User: The target is a bacterial polymerase beta nucleotidyltransferase domain-containing protein.

Target sequence: MTAKAYRLEPSLIDAIMRVLAADPRVVFAYLYGSMQTEGHGRDVDIAVYPVDHVDGNLVALDLKIALYHETGMPADVFDVRPIREVLASGDIFGLLYLKKVLEGGRLLVDKDPEVLAAFLERYGFRYRECAGMIQEVLA

Starting minibinder: MERKTIKATPEELEKLIKFLRKNGLISEKVVKELKEGAKNGEVTVRATKSKFGVVSILRVGKNRYPAFILLDPEEVEEYLNILQ

A model of the two together, with the target as the first chain:
């Protein structure tokens, strides 16, 4: 028996994009997870790359509240995660998380293509460095 | 900086996907979506030369899938030539 699930209707996508576009602290963002891959799910998973010099967790919290106001869906349905610092730790689980976001997700907003390109380059290099370990963990 | 945008045929998309898989930066679910879209002329591909390869954005309908592809200079030219 599944709990309540939401469907990725065009109006929901548009509302998410509007909220992300309106927040000046957001540089780019991805929709990922089952909502992206299957068009439905219990959660709406959003990865956000914030500007420098802000608290990414505060940005994420504010976005959840704004999404509640824009959509009427409970704020805790939205799983908003800042991703600016994920590559800094060298943590393989961070790389596995980003693999899910970047390889399966769709781009929702891109306010600075150079920042996005640089992030993707950094991920690509880190993935190549850890590729054997990543494949072992996924096996 | 050269930017090319094309509506990709299925054959062109297959060639581009070989490069995309090289770095493990695209899921098979996204590949399936792109292949289906290309059959209907619904896939566009934009690519920009970057310092260490290509940043490519593949669009099917409203869905955008950016990827960085680590390529040496000869491979960059090969990738960009597909987009002629």
């Amino acid at each position: 028996m599944t709990a309540k699930a939401y469907r990725l209707e065009p109006s929901l996508i548009d509302a998410i994009m509007r909220v992300l576009a309106a927040d000046p602290r957001v540089v780019f963002a991805y929709l990922y997870g089952s909502m992206q891959t299957e068009g439905h799910g219990r959660d709406v998973d959003i990865a956000v790359y914030p500007v420098d010099h802000v608290d990414g967790n505060l940005v994420a919290l504010d976005l959840k509240i704004a999404l509640y106001h824009e959509t009427g869906m409970p704020a805790d349905v939205f799983d908003v995660r800042p991703i600016r610092e994920v590559l800094a730790s060298g943590d393989i689980f961070g790389l596995l998380y980003l693999k899910k976001v970047l390889e399966g997700g769709r781009l929702l907003v891109d306010k600075d293509p150079e920042v996005l390109a640089a992030f993707l380059e950094r991920y690509g290099f880190r993935y190549r460095e850890c590729a054997g370990m990543i494949q072992e963990v996924l096996a | 900086m050269e930017r090319k945008t094309i509506k990709a045929t299925p054959e062109e998309l297959e060639k581009l996907i070989k490069f995309l898989r090289k770095n493990g930066l695209i899921s098979e679910k996204v590949v399936k979506e792109l292949k289906e879209g290309a059959k209907n002329g619904e896939v566009t591909v934009r690519a920009t030369k970057s310092k260490f390869g290509v940043v490519s954005i593949l669009r099917v309908g409203k869905n955008r899938y950016p990827a960085f592809i680590l390529l040496d200079p000869e491979e960059v030219e090969e990738y960009l030539n597909i987009l002629q």

Expert: All structures and outcomes here are computational predictions, not experimental measurements.

User: The first candidate is K29R + S50A. What do the original residues touch, and what happens?

Expert: Binder Lys29, in helix 2, rests against target Thr37, while Ser50, in strand 2, hydrogen-bonds to target Glu121. The pair is predicted to be tolerated, and the baseline stays. Arg29 keeps the Thr37 contact and Ala50 only grazes Glu121, so the serine's hydrogen bond may be dispensable, unless the substitutions offset each other.

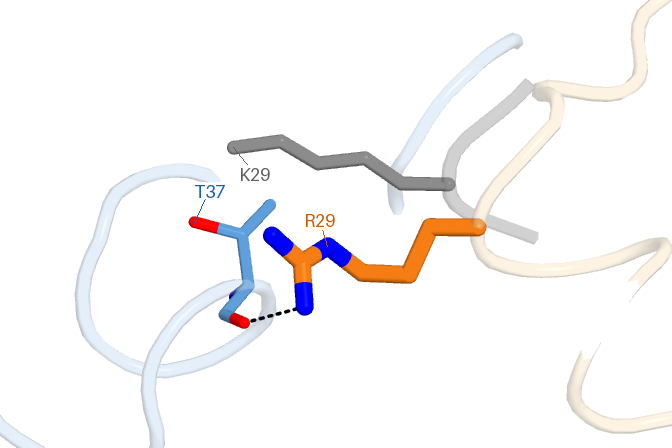
K29R beside target Thr37, with the old side chain gray, the new one orange and the target blue. Only one of the repeated predictions is pictured each time, with dashes for its possible hydrogen bonds; the text counts only contacts that most of the models share.

User: What about F68Y?

Expert: Binder Phe68, in strand 4, lies against target Leu120 and Glu121. Tyrosine ranks lower. It retains only Leu120, and although binder Leu70 gains target Gly124, the bond from binder Ser50 to Glu121 disappears. The polar hydroxyl may fit poorly here and displace the ring.

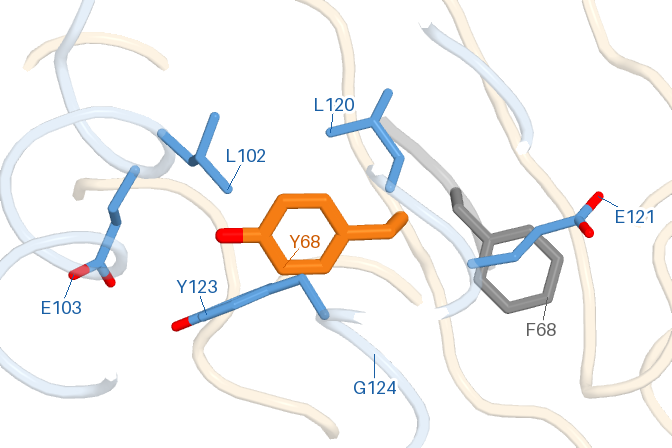
F68Y among target Leu102, Glu103, Leu120, Glu121, Tyr123 and Gly124.

User: How does K29Y compare?

Expert: Binder Lys29 touches just Thr37 on the target. With tyrosine, predicted affinity rises, and this becomes the baseline. Tyr29 keeps that contact and adds a hydrogen bond to the backbone of target Gln36. A rigid ring tipped with a hydroxyl probably serves both purposes better than a flexible, charged chain.

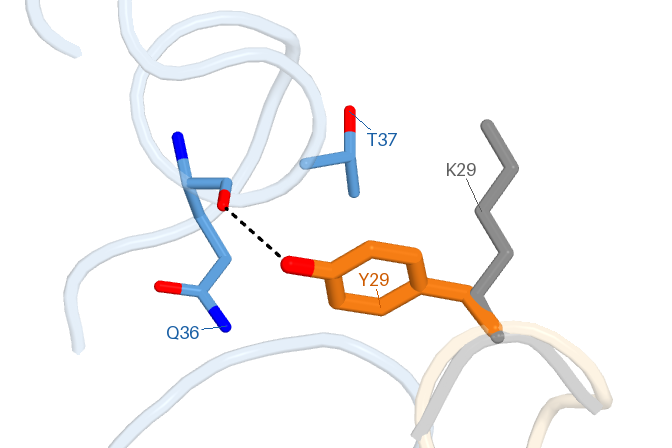
K29Y with target Gln36 and Thr37.

User: And S50N?

Expert: This replaces the binder serine that hydrogen-bonds to target Glu121. The candidate is a much poorer predicted binder. Asn50 hardly reaches the glutamate, but neither did alanine in the tolerated pair, so the lost bond alone does not explain the size of the drop.

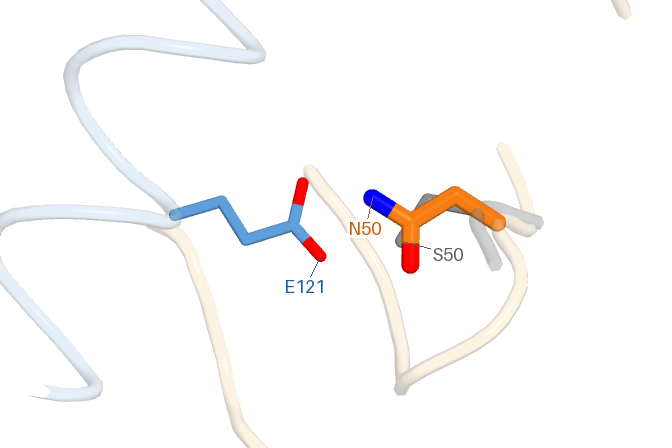
S50N near target Glu121.

User: What does G24K do?

Expert: Binder Gly24 sits in a loop, brushing target Lys99, Glu103 and Tyr127. Lysine is predicted to be very damaging, and no reliable binding arrangement emerges. The loop may need glycine's unusual backbone freedom, or there may be no room for a long side chain.

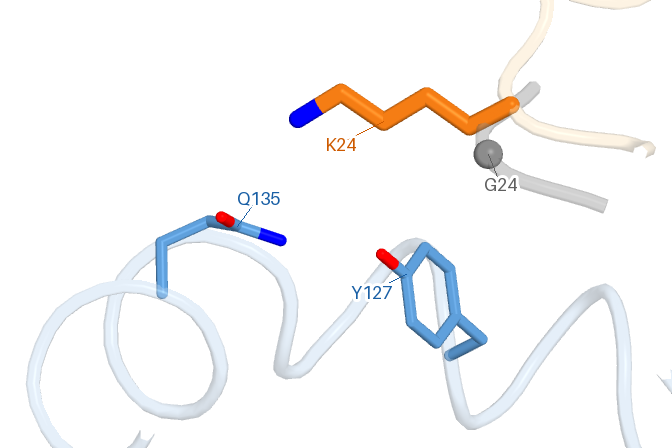
G24K laid onto the earlier design's pose, with target Tyr127 and Gln135.

User: Next is R64S.

Expert: Binder Arg64, in strand 4, pairs backbone to backbone with target Leu107, leans on that residue and hydrogen-bonds to the backbone of target Leu108. Predicted affinity falls with serine. The Leu107 contacts survive, but the Leu108 bond goes, as does the bond from binder Ser50 to target Glu121. Serine is probably too short to stand in for arginine.

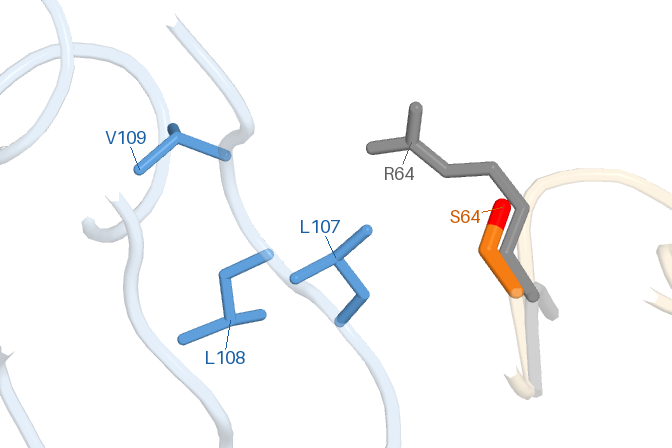
R64S alongside target Leu107, Leu108 and Val109.

User: What happens with P66L?

Expert: Binder Pro66, also in strand 4, nestles against target Tyr30, Leu107 and Leu116. The leucine candidate ranks far lower. The binder docks differently, leaving Leu66 without a consistent partner. Being hydrophobic seems insufficient here, and proline's compact ring or backbone constraint may be what matters.

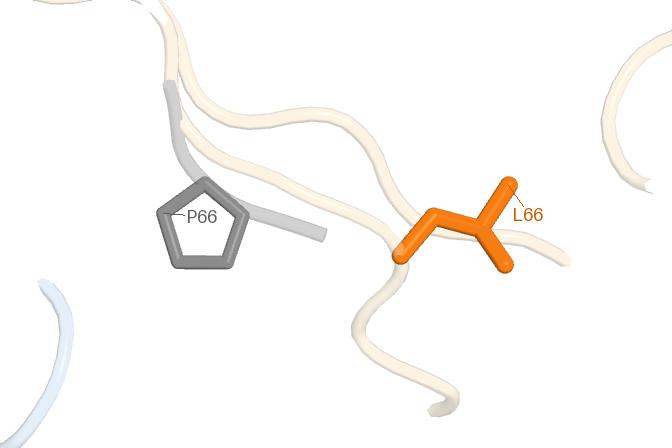
P66L with the old binder laid onto the new pose, and no target residue near enough to draw.

User: How about R64W?

Expert: The binder arginine being replaced links to target Leu107 and Leu108. This candidate is predicted to bind much worse, with no dependable placement on the target. A broad, rigid indole may obstruct the backbone pairing that a slender arginine allows.

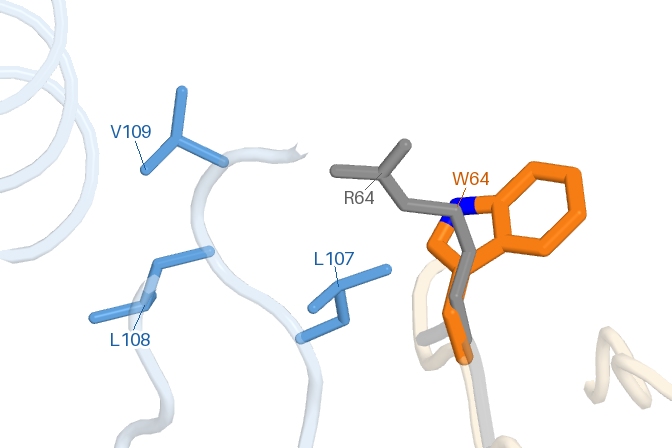
R64W with target Leu107, Leu108 and Val109.

User: And S50R?

Expert: Binder Ser50 offers a hydrogen bond to target Glu121. With arginine, predicted affinity rises sharply, making this the new baseline alongside K29Y. Arg50 forms salt bridges with target Glu114 and Glu121 and lies against the latter, while binder Phe68 gains target Phe125. Length and positive charge together probably let it span these acidic residues, which serine, alanine and asparagine cannot do.

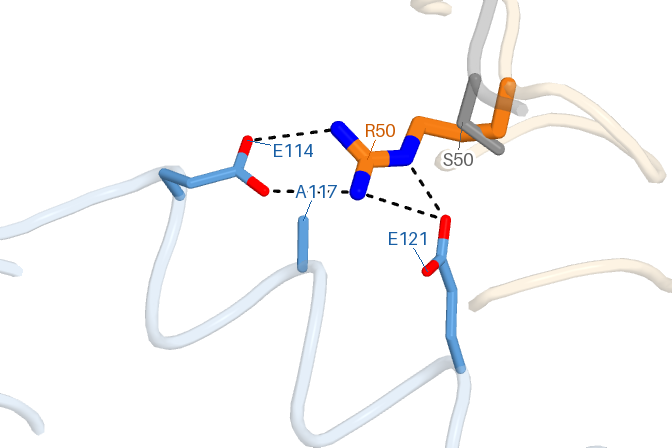
S50R with target Glu114, Ala117 and Glu121.

User: How does F68L fare?

Expert: Binder Phe68 now contacts target Leu120, Glu121 and Phe125. Leucine gives a poorer predicted binder. It keeps Leu120 and Glu121 but trades Phe125 for Gly124, while binder Leu25 picks up target Tyr127. The smaller, nonaromatic side chain likely covers this patch less well.

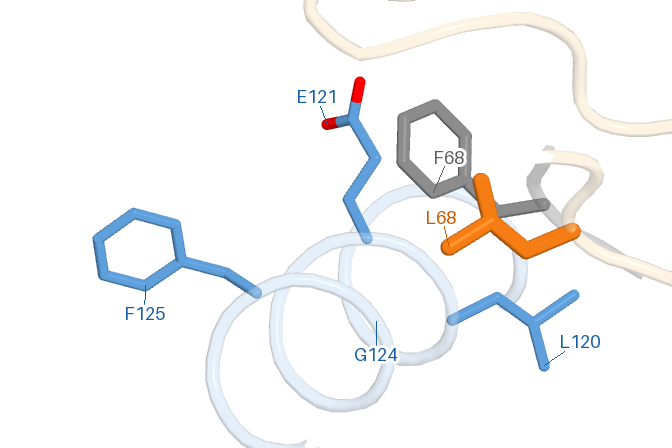
F68L with target Leu120, Glu121, Gly124 and Phe125.

User: What about P66W + L70V?

Expert: Binder Pro66 meets target Tyr30, Leu107 and Leu116, and Leu70, further along strand 4, meets target Phe125 and Arg128. Together the substitutions are predicted to be highly damaging, and the complex cannot be modelled with confidence. Given the P66L result, tryptophan's bulk is a plausible cause, but the two effects cannot be separated.

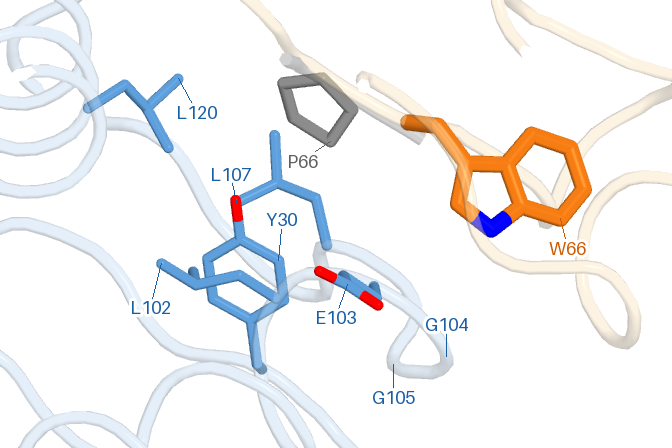
P66W laid onto the earlier design's pose, with target residues including Tyr30, Leu107 and Leu120.

User: What does P66M do?

Expert: It replaces the same binder proline against target Tyr30, Leu107 and Leu116. Predicted affinity falls steeply. The binder shifts, and Met66 merely skims target Gly105 and Leu107. Binder Ser27 and Tyr29 lose their hydrogen bonds to target Glu103 and Gln36, respectively. New contacts, including a salt bridge from binder Glu33 to target Arg106, do not compensate. Even a flexible side chain seems hard to fit here when it is larger than proline.

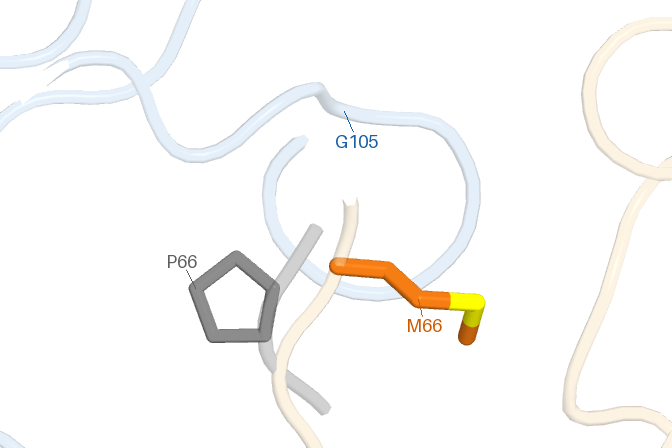
P66M near target Gly105, with the old binder laid onto the new pose.

User: And F68W?

Expert: Binder Phe68 covers target Leu120, Glu121 and Phe125. Tryptophan ranks about level, so the baseline keeps phenylalanine. Trp68 holds those contacts and adds Gly124. Binder Leu25 gains target Glu103 and Tyr127, while binder Leu70 loses Phe125. There appears to be room for a larger aromatic, suggesting that tyrosine's trouble lies in its hydroxyl rather than its size.

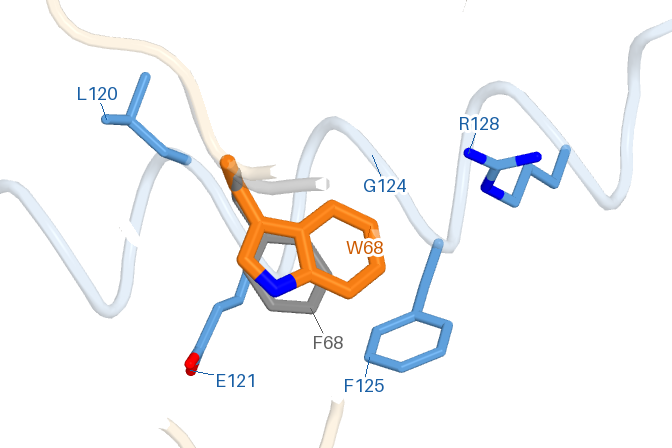
F68W with target Leu120, Glu121, Gly124, Phe125 and Arg128.

User: How does F52R + L70P compare?

Expert: Binder Phe52, in a loop, touches target Phe125, and Leu70 touches Phe125 and Arg128. The combination is predicted to be advantageous and joins K29Y and S50R in the baseline. Arg52 still contacts Phe125. Pro70 keeps leucine's partners, adds target Gly124 and hydrogen-bonds through its backbone to Arg128, while binder Pro66 gains target Leu120. Proline may position the backbone for that bond, and arginine can lie favorably against an aromatic ring, but neither substitution can be credited alone.

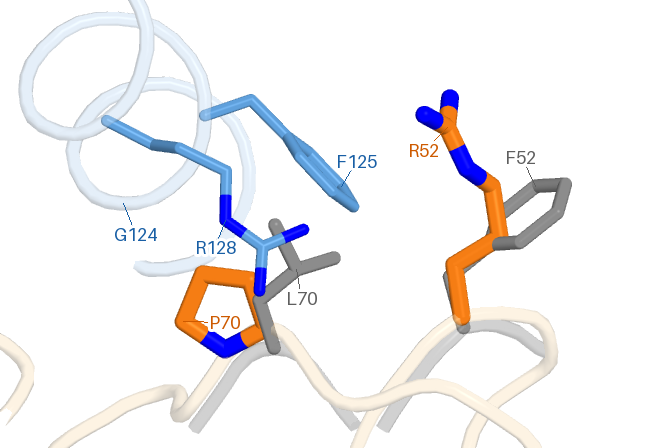
F52R + L70P with target Gly124, Phe125 and Arg128.

User: What about R64A?

Expert: Binder Arg64 still engages target Leu107 and the backbone of Leu108. The alanine candidate is predicted to bind worse. Only the backbone pairing with Leu107 remains. As with serine, this suggests that arginine's long side chain contributes something beyond the pairing itself.

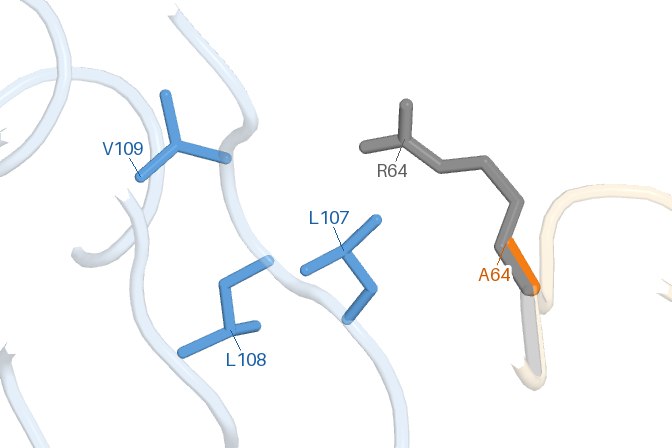
R64A beside target Leu107, Leu108 and Val109.

User: And K62E?

Expert: Binder Lys62, in a loop, has only glancing contact with target Asp14. Predicted affinity is essentially unchanged, and the baseline stands. Glu62 has no lasting target contact. Tolerance of a charge reversal near an aspartate suggests that this position is peripheral.

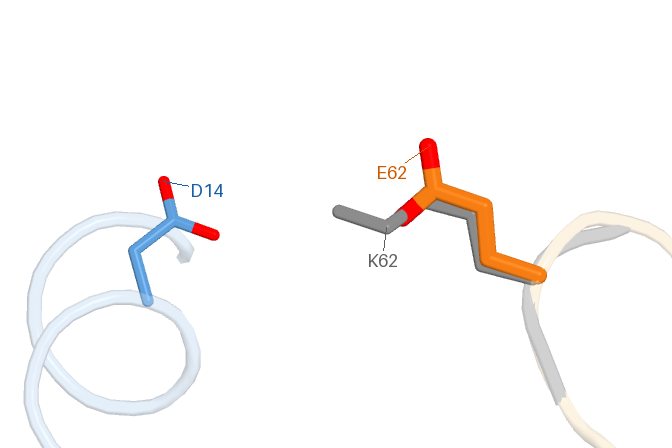
K62E near target Asp14.

User: What happens with P66S?

Expert: In this baseline, binder Pro66 sits against target Tyr30, Leu107 and Leu120. Serine ranks lower. It touches and hydrogen-bonds to Tyr30 but gives up both leucines. Binder Ile57 gains Leu107, among other new contacts, yet binder Tyr29 and Tyr65 lose contacts with target Gln36, and Pro70 loses target Gly124. A small residue seems less disruptive than a large one, but a hydrogen bond apparently cannot replace proline's nonpolar fit.

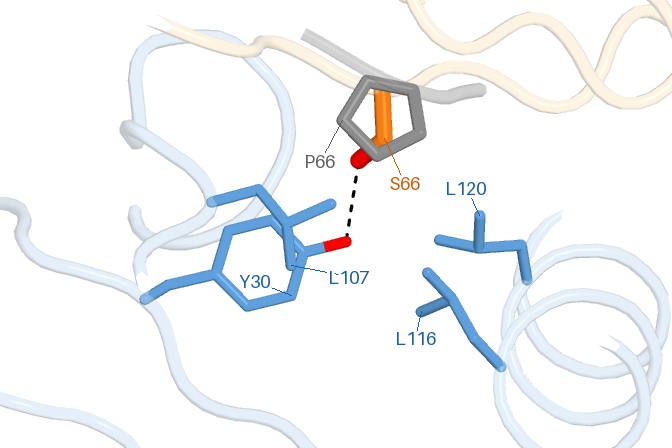
P66S with target Tyr30, Leu107, Leu116 and Leu120.

User: Which design is best overall?

Expert: The one carrying K29Y + S50R + F52R + L70P. It is a far better predicted binder than the start, and its interface is modelled with confidence.

Final sequence: MERKTIKATPEELEKLIKFLRKNGLISEYVVKELKEGAKNGEVTVRATKRKRGVVSILRVGKNRYPAFIPLDPEEVEEYLNILQ

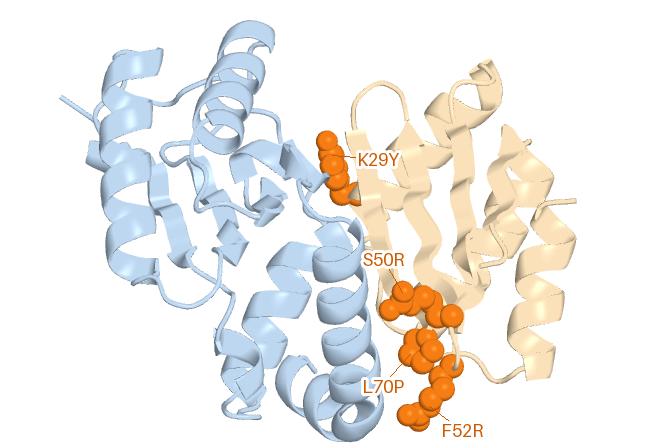
The final complex, with the target pale blue, the binder pale orange and side chains that differ from the start as orange spheres.

User: What does this target want from a binder?

Expert: The predictions favor an interface built on binder strand 4. Arg64 pairs with target Leu107 and reaches the Leu108 backbone, and Pro66 fits compactly against target Tyr30, Leu107 and Leu120. Position 68 suits phenylalanine or tryptophan, covering target Leu120, Glu121 and Phe125.

Around that core, they favor a long, positive side chain at binder position 50 for target Glu114 and Glu121, and tyrosine at 29 for target Gln36 and Thr37. Arg52 and Pro70 are favored as a pair around target Phe125. Binder Ser27, Asn63 and Tyr65 hydrogen-bond to target Glu103, Arg106 and Gln36, respectively, though their importance is untested. Binder position 62 appears permissive.

In the binder, the predictions argue against replacing Pro66, especially with something larger, and against short side chains or tryptophan at 64. They also disfavor tyrosine or leucine at 68, asparagine at 50 and lysine in place of Gly24.